Changing a nanobody's interface with a DUF427 protein

The target is a DUF427 domain-containing protein from an unclassified Rothia, and the sequence may cover just one domain: MRRYTVRAVASGQEIARTSDALLIEGNFYFPSHDVISEALEPARLRTLCVWKGIARYQHVIVNGERISHGAWVYPLPLPWAWFVKGRVAFDVTQGIDVVQESTQTDINSRENRG

The starting binder is a nanobody of 124 residues: QVQLVESGGGSVQAGGSLRLSCAASGSSISNYDLAWFRQAPGKGREGVAVIFRGRPLYDAVKGRFTISQDNAKNTLYLQMNSLKPEDTAMYYCAALILEPTSLPGHYTISEAYWGQGTQVTVSS

This is the structural model for those sequences.
Amino acid sequence: MRRYTVRAVASGQEIARTSDALLIEGNFYFPSHDVISEALEPARLRTLCVWKGIARYQHVIVNGERISHGAWVYPLPLPWAWFVKGRVAFDVTQGIDVVQESTQTDINSRENRG
Amino acid sequence: QVQLVESGGGSVQAGGSLRLSCAASGSSISNYDLAWFRQAPGKGREGVAVIFRGRPLYDAVKGRFTISQDNAKNTLYLQMNSLKPEDTAMYYCAALILEPTSLPGHYTISEAYWGQGTQVTVSS
Repeated sequence: MRRYTVRAVASGQEIARTSDALLIEGNFYFPSHDVISEALEPARLRTLCVWKGIARYQHVIVNGERISHGAWVYPLPLPWAWFVKGRVAFDVTQGIDVVQESTQTDINSRENRG
Repeated sequence: QVQLVESGGGSVQAGGSLRLSCAASGSSISNYDLAWFRQAPGKGREGVAVIFRGRPLYDAVKGRFTISQDNAKNTLYLQMNSLKPEDTAMYYCAALILEPTSLPGHYTISEAYWGQGTQVTVSS
């Protein structure tokens, strides 16, 4: 299992870290328990993915920086996508980085691909 | 503007069924994509079922809920079966305006018209 870290680009502050990320449609989905909950503020924005269901958006708040709609979750995904239920994804186009950590496990690892 | 009024909520034992109705006025529901959302205490409002372009997306709760519409009655329904205590929430119907994004199959909910909600309480 590869370890991934989410950081705000401007401050370098860690928002999440996990060895259990899922890669779906080019976005990494983090278990909610591996996300700093104080970094997330509920937002009203919703989007529909026709196969995953309705995403609920959150603002990312770190070190005085507010990244509007920088994260989302599928709290009740459709059944063929239930594996993303409750996981938090981050918008890497808004000053958020998802970085794979170079651990000893990369030598023979199978990548977590979506 | 479309106005929506939910009904059919109530208290039921676990394993039971309820059918929610959402009566619309002021506009035809055929002009919208349609959804049911729910909100439990201390949680955000979450989508549980959607009709997208006239076609139900199934199964937000593992096949237990079925969304349907009757355009002649201008009414949206949610059939709720095998109810569990975690389904306890205020249920809202919604008429949605969806705008496509650059990602195929993904839509922004640019506008939503909500009912006032109907309470569903499931006891164990």

Numbering is sequential along each chain, without an antibody scheme. All structures and binding outcomes here come from computation, with nothing measured in the lab. Residues belong to the binder unless marked as the target's.

CDR3 lies along a target strand and its adjoining loop, where G105, Y107 and I109 form backbone hydrogen bonds with target V50, L48 and R46, respectively. H106 touches target C49 and hydrogen-bonds to target E25. In CDR2, V50, F52 and L57 cover a hydrophobic patch formed by target L48, V50, I54 and L78. The framework joins in, with F37 against target I54 and E46 and V48 against the loop around target L76.

We begin with T108->I in CDR3, where the threonine only grazes target L45, R46 and T47. The change is predicted to be favorable for binding, and this mutant becomes the running best. Isoleucine grazes the same residues, while K62 gains contact with target W82. The local contacts do not explain the gain.

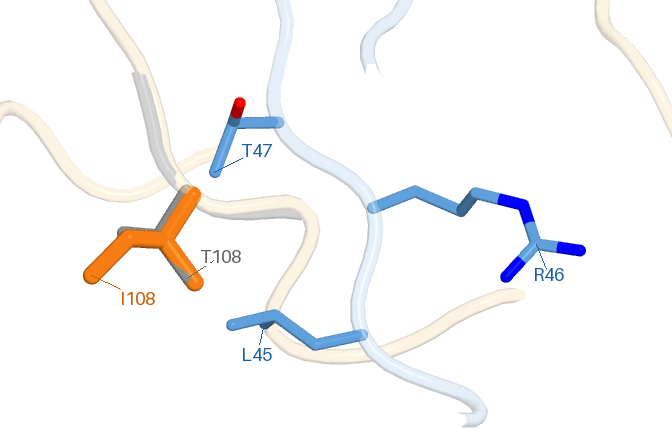
T108->I beside target L45, R46 and T47, with the old side chain gray, the new one orange and the target's residues blue. Each close-up shows one of several predicted models, with close polar atoms joined by dashes; the description keeps to bonds found in a majority of the models.

The next mutant combines H106->L and Y107->I. The histidine touches target C49, and the tyrosine lies on target V50 while pairing its backbone with target L48. Modeling suggests that this greatly loosens binding, so both changes are dropped. No reliable pose emerges. Losing the tyrosine ring may unsettle CDR3, but the two effects cannot be separated here.

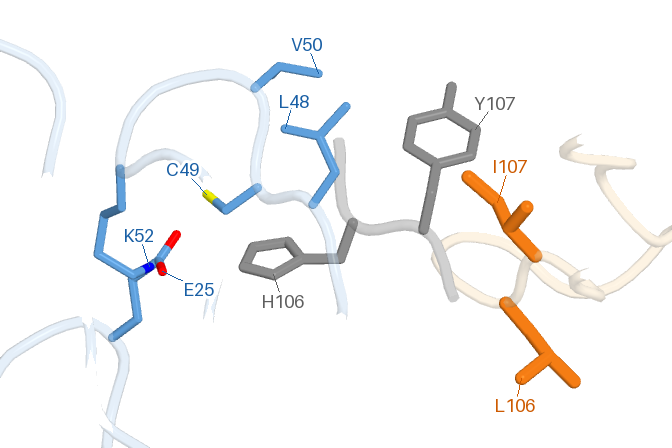
H106->L and Y107->I, laid onto the earlier design's pose, near target E25, L48, C49 and V50.

L98->E and H106->N change two CDR3 residues, one skimming target L48 and one resting on target C49. The probable result is a large impairment, and neither is kept. E98 still skims target L48, and N106 hydrogen-bonds to the backbone of target L48 and V50. G105 loses its backbone bond to target V50, and Y107 its packing there. The loop seems to have shifted, so new hydrogen bonds need not mean a better interface.

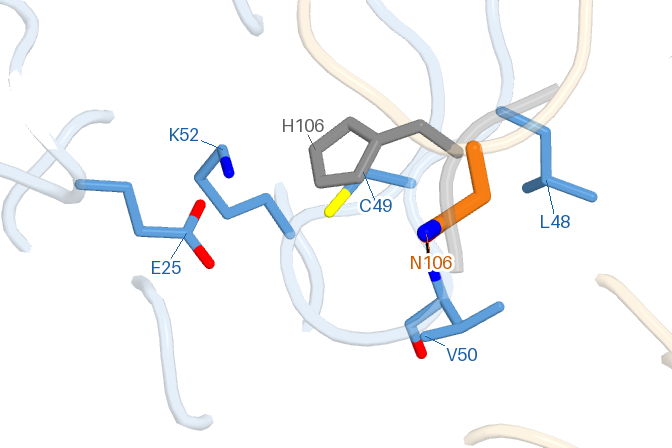
H106->N near target L48, C49 and V50.

Now take Y58->L in CDR2 with G105->D in CDR3. The tyrosine has only marginal contact with target L78 and P79, and the glycine bonds to the backbone of target V50. The predicted effect is favorable, and both enter the running best. L58 settles against target P79 and W80, while D105 keeps the backbone bond and adds packing on target V50. Either added contact could account for the gain.

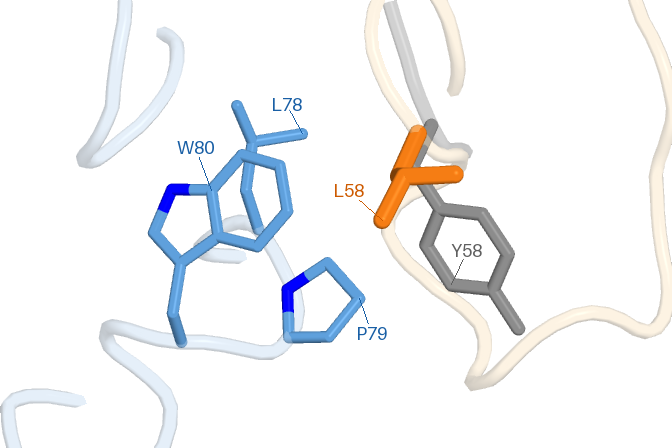
Y58->L beside target L78, P79 and W80.

V50->T alters a valine lying on target L48 and I54, and H106->V replaces the histidine on target C49. One would expect this mutant to bind about as tightly as the running best, which stays in place. T50 loses target I54, V106 adds target T47, and D105 reaches target W51. A loss at one site may offset a gain at the other.

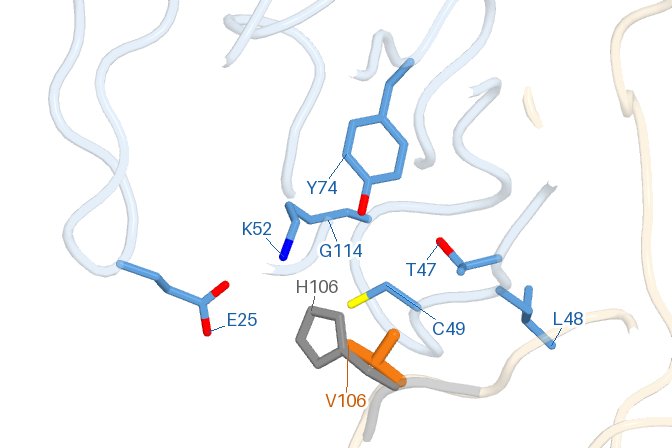
H106->V near target E25, T47 and C49.

F52->L and L58->W both fall in CDR2, where F52 covers target L48 and V50 and L58 meets target P79 and W80. The pair is predicted to be strongly unfavorable and is discarded. L52 barely reaches target V50, W58 only brushes target L78, and L57, K62 and Y107 each lose a contact. The smaller residue at 52 may leave the patch underfilled, and tryptophan does not recover the packing at 58.

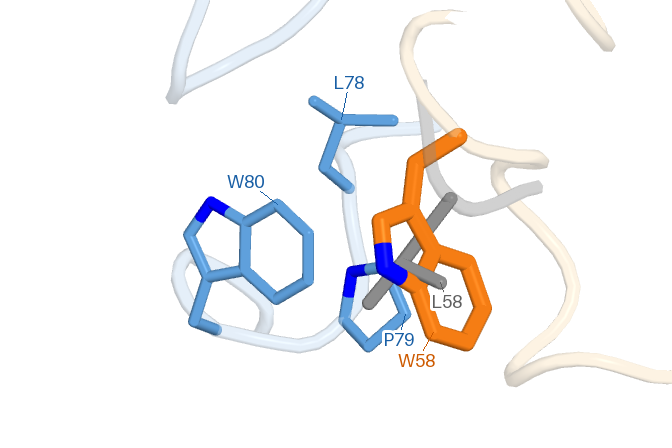
L58->W beside target L78, P79 and W80.

N31->K changes a CDR1 residue with no steady target contact, and H106->L again replaces the histidine on target C49. The modeled complex suggests tighter binding, and both are carried forward. K31 likewise makes no steady contact. L106 packs on target T47 and C49, and D105 gains target W51, although it also sits near the like charge of target E25. Better packing around leucine is the likelier cause, though it is not isolated. The earlier loss with H106->L now points toward Y107->I.

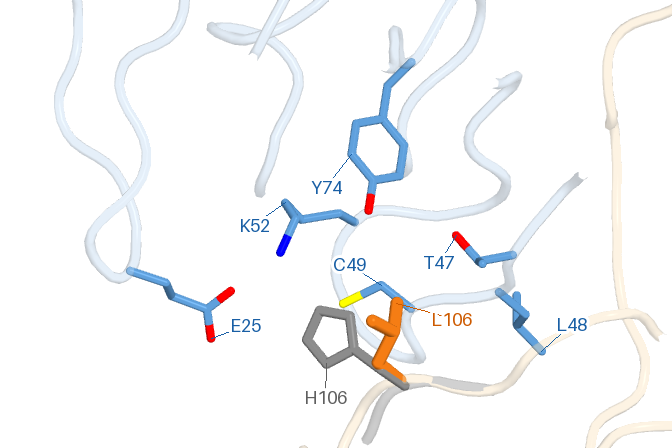
H106->L near target E25, T47 and C49.

D105->G and L106->H restore two starting residues. The aspartate touches target V50 and W51, and the leucine target T47 and C49. A large impairment is predicted, and the running best stands. G105 retains only the backbone bond, and H106 gives up target T47 while hydrogen-bonding to target E25. That bond and the relief of charge repulsion apparently cannot repay the lost packing.

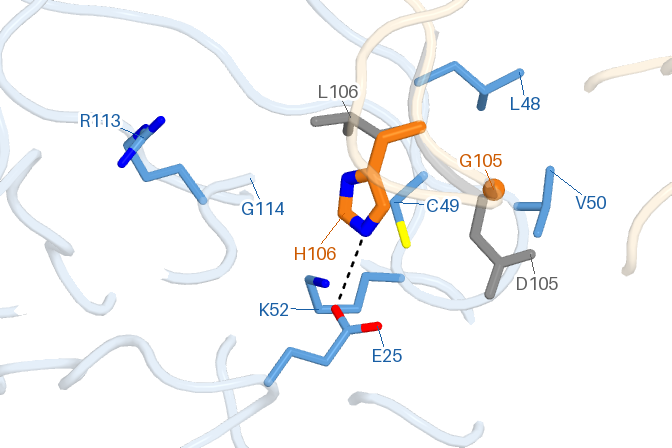
D105->G and L106->H near target E25, C49 and V50.

With F52->I and L58->Y, the residues replaced are the ring on target L48 and V50 and the leucine on target P79 and W80. The computed effect is strongly unfavorable, so neither stays. I52 holds only target L48. Y58 moves onto target L48, G53, I54 and L78 and hydrogen-bonds to the backbone of target I54. These new contacts may reflect a rearrangement around the space the ring leaves.

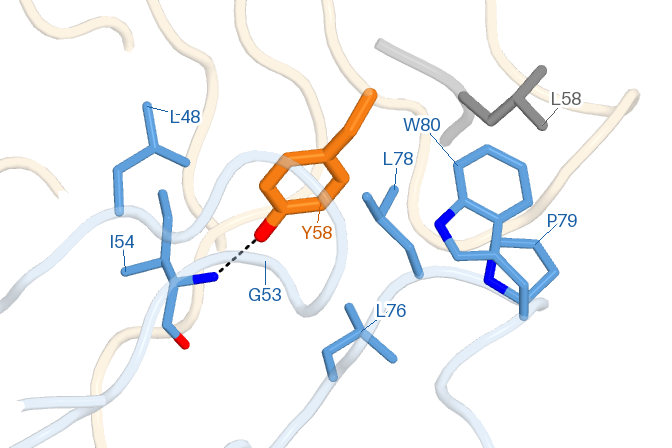
L58->Y near target L48, G53, I54, L78, P79 and W80.

D59->T changes a CDR2 residue that just brushes target L78 and P79. We would expect about the same binding, and the change is not adopted. T59 packs on target L76, while A60 loses that contact and gains a backbone bond with target P77. This looks like an even trade.

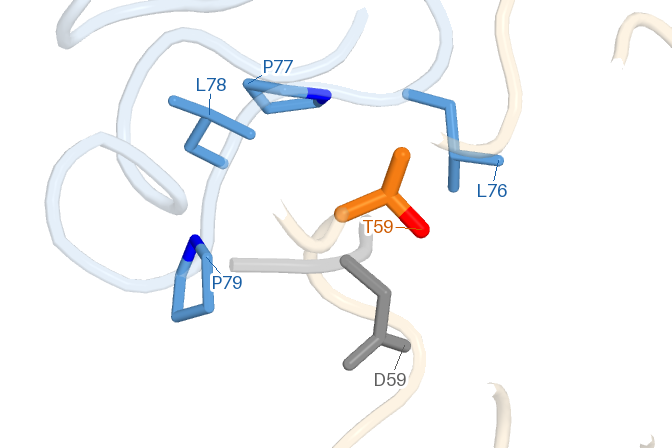
D59->T beside target L76, P77, L78 and P79.

V50->W replaces the valine on target L48 and I54. Alongside it, I109->E replaces an isoleucine that bonds to the backbone of target R46 and packs on target R46, T47 and I54. Together they are predicted to be very unfavorable and are rejected. The model finds no convincing placement. Tryptophan may crowd the patch, and glutamate may bury a charge despite the nearby arginine. Either could be enough.

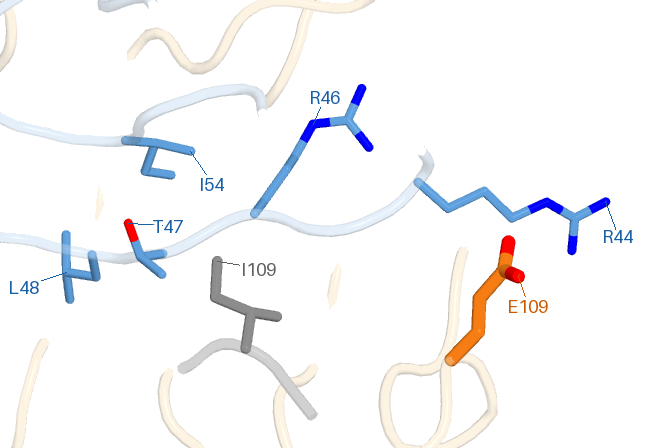
I109->E, laid onto the earlier design's pose, near target R46, T47 and I54.

L58->Y and L106->H exchange the leucine on target P79 and W80 and the one on target T47 and C49. The model suggests looser binding, so both leucines remain. Y58 touches target L78, P79 and W80. H106 hydrogen-bonds to target E25 and K52 but loses target T47, and D105 loses target W51. Again, polar bonds at 106 seem a poor substitute for packing, though the tyrosine may share the cost.

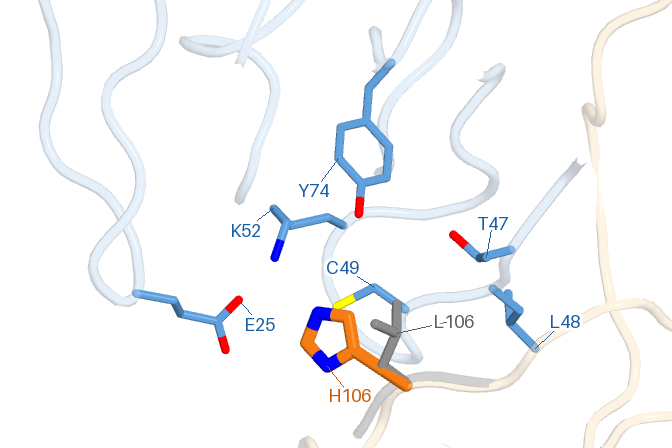
L106->H near target E25, T47, C49 and K52.

D105->F removes the aspartate that lies on target V50 and W51, close to target E25. It is a probable wash and is not kept. F105 preserves the backbone bond and packs on target E25 and C49, while L106 loses target T47. The negative charge appears dispensable.

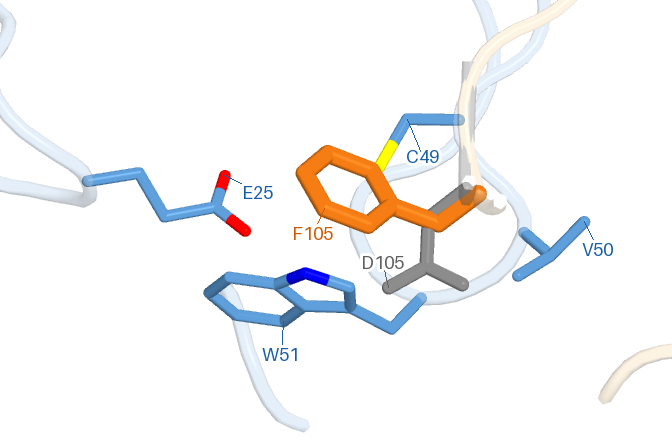
D105->F near target E25, C49, V50 and W51.

F52->L and Y107->L replace two rings that both touch target V50, with F52 also on target L48. The predicted effect is strongly unfavorable, and both rings stay. L52 touches target L48 and L107 keeps its backbone bond, but neither packs on target V50. Hydrophobicity alone seems insufficient without the reach of a ring.

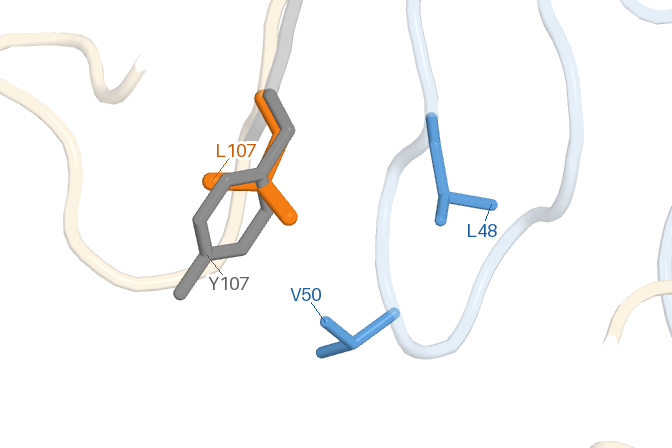
Y107->L beside target L48 and V50.

L58->Y and L106->R take away the leucines facing target P79 and W80 and target T47 and C49, respectively. One would expect weaker binding from this mutant, and it is set aside. Y58 only grazes target L78. R106 keeps target T47, loses target C49 and comes near the positive charge of target K52. Repulsion and reduced packing could both contribute.

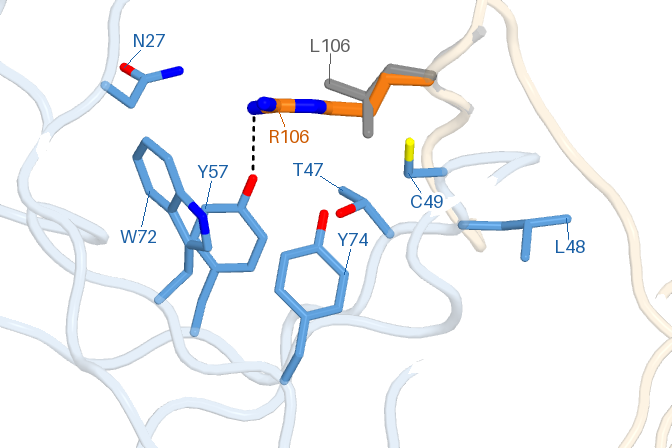
L106->R near target T47, L48 and C49.

L58->A shortens the side chain on target P79 and W80, and D105->W enlarges the one on target V50 and W51. The pair is predicted to be roughly neutral, leaving the running best unchanged. A58 still touches target P79, W105 keeps only the backbone bond, and L106 loses target T47. Unless the effects cancel, neither position depends strongly on its particular side-chain contacts.

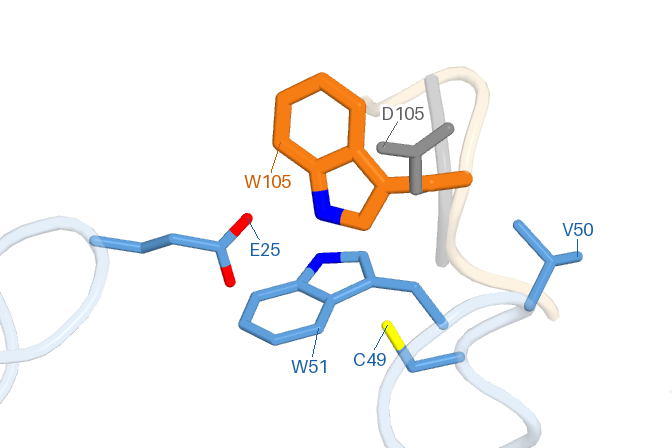
D105->W near target E25, C49, V50 and W51.

F52->V and L106->E replace the ring on target L48 and V50 and the leucine on target T47 and C49. Modeling suggests much looser binding, and both are dropped. V52 scarcely touches target L48, E106 keeps only target C49, and the binder's V50 loses target I54. A few contacts appear elsewhere, but they probably cannot make up for the thinner hydrophobic core.

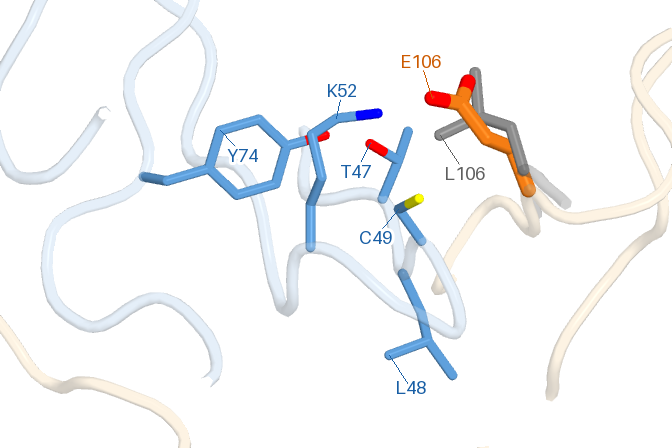
L106->E near target T47, C49 and K52.

F52->W enlarges the ring on target L48 and V50. The prediction is a wash, so phenylalanine stays. W52 keeps both contacts, while E46 loses target P75 and L106 loses target T47. This supports the idea that position 52 needs an aromatic ring, with little to gain from a bigger one.

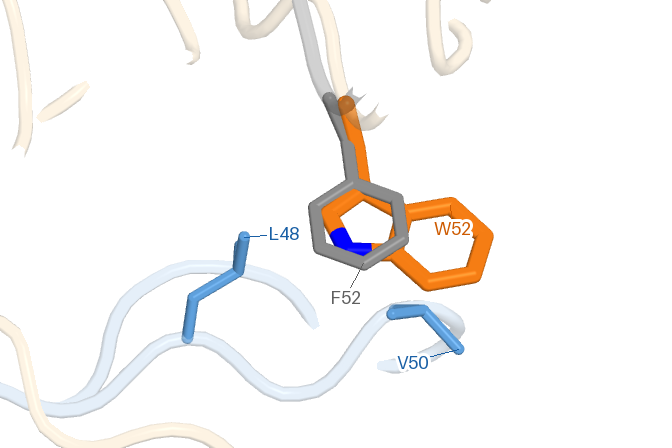
F52->W beside target L48 and V50.

The best design overall carries N31->K, Y58->L, G105->D, H106->L and T108->I. It is predicted to bind far better than the start, with a confidently modeled interface: QVQLVESGGGSVQAGGSLRLSCAASGSSISKYDLAWFRQAPGKGREGVAVIFRGRPLLDAVKGRFTISQDNAKNTLYLQMNSLKPEDTAMYYCAALILEPTSLPDLYIISEAYWGQGTQVTVSS

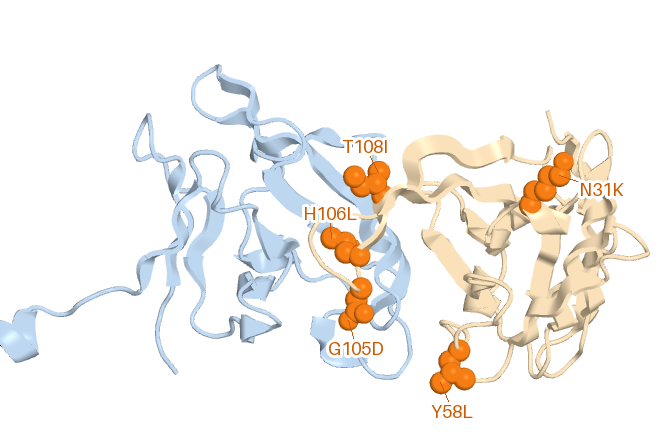
The whole final complex, with the target pale blue, the binder pale orange and side chains that differ from the start as orange spheres.

For this target, the predictions favor a binder that pairs CDR3 backbone at 105, 107 and 109 with target V50, L48 and R46, and covers target L48, V50 and I54 with hydrophobic side chains. They favor phenylalanine or tryptophan at 52 and tyrosine at 107. Every mutant with an aliphatic replacement at either position fares much worse, although each also carries another change. Valine at 50 and isoleucine at 109 are worth keeping, and tryptophan and glutamate together at those sites are to be avoided.

At 106, the predictions lean toward leucine against target T47 and C49, with valine apparently tolerated, and away from polar or charged residues. Isoleucine is preferred to threonine at 108. There is more freedom at 105, where aspartate, phenylalanine and tryptophan all serve but glycine is suspect. At 58, leucine or alanine appears to suit target P79 better than a large ring does. Throughout, the predictions favor preserving backbone pairing and hydrophobic packing over trading them for extra hydrogen bonds.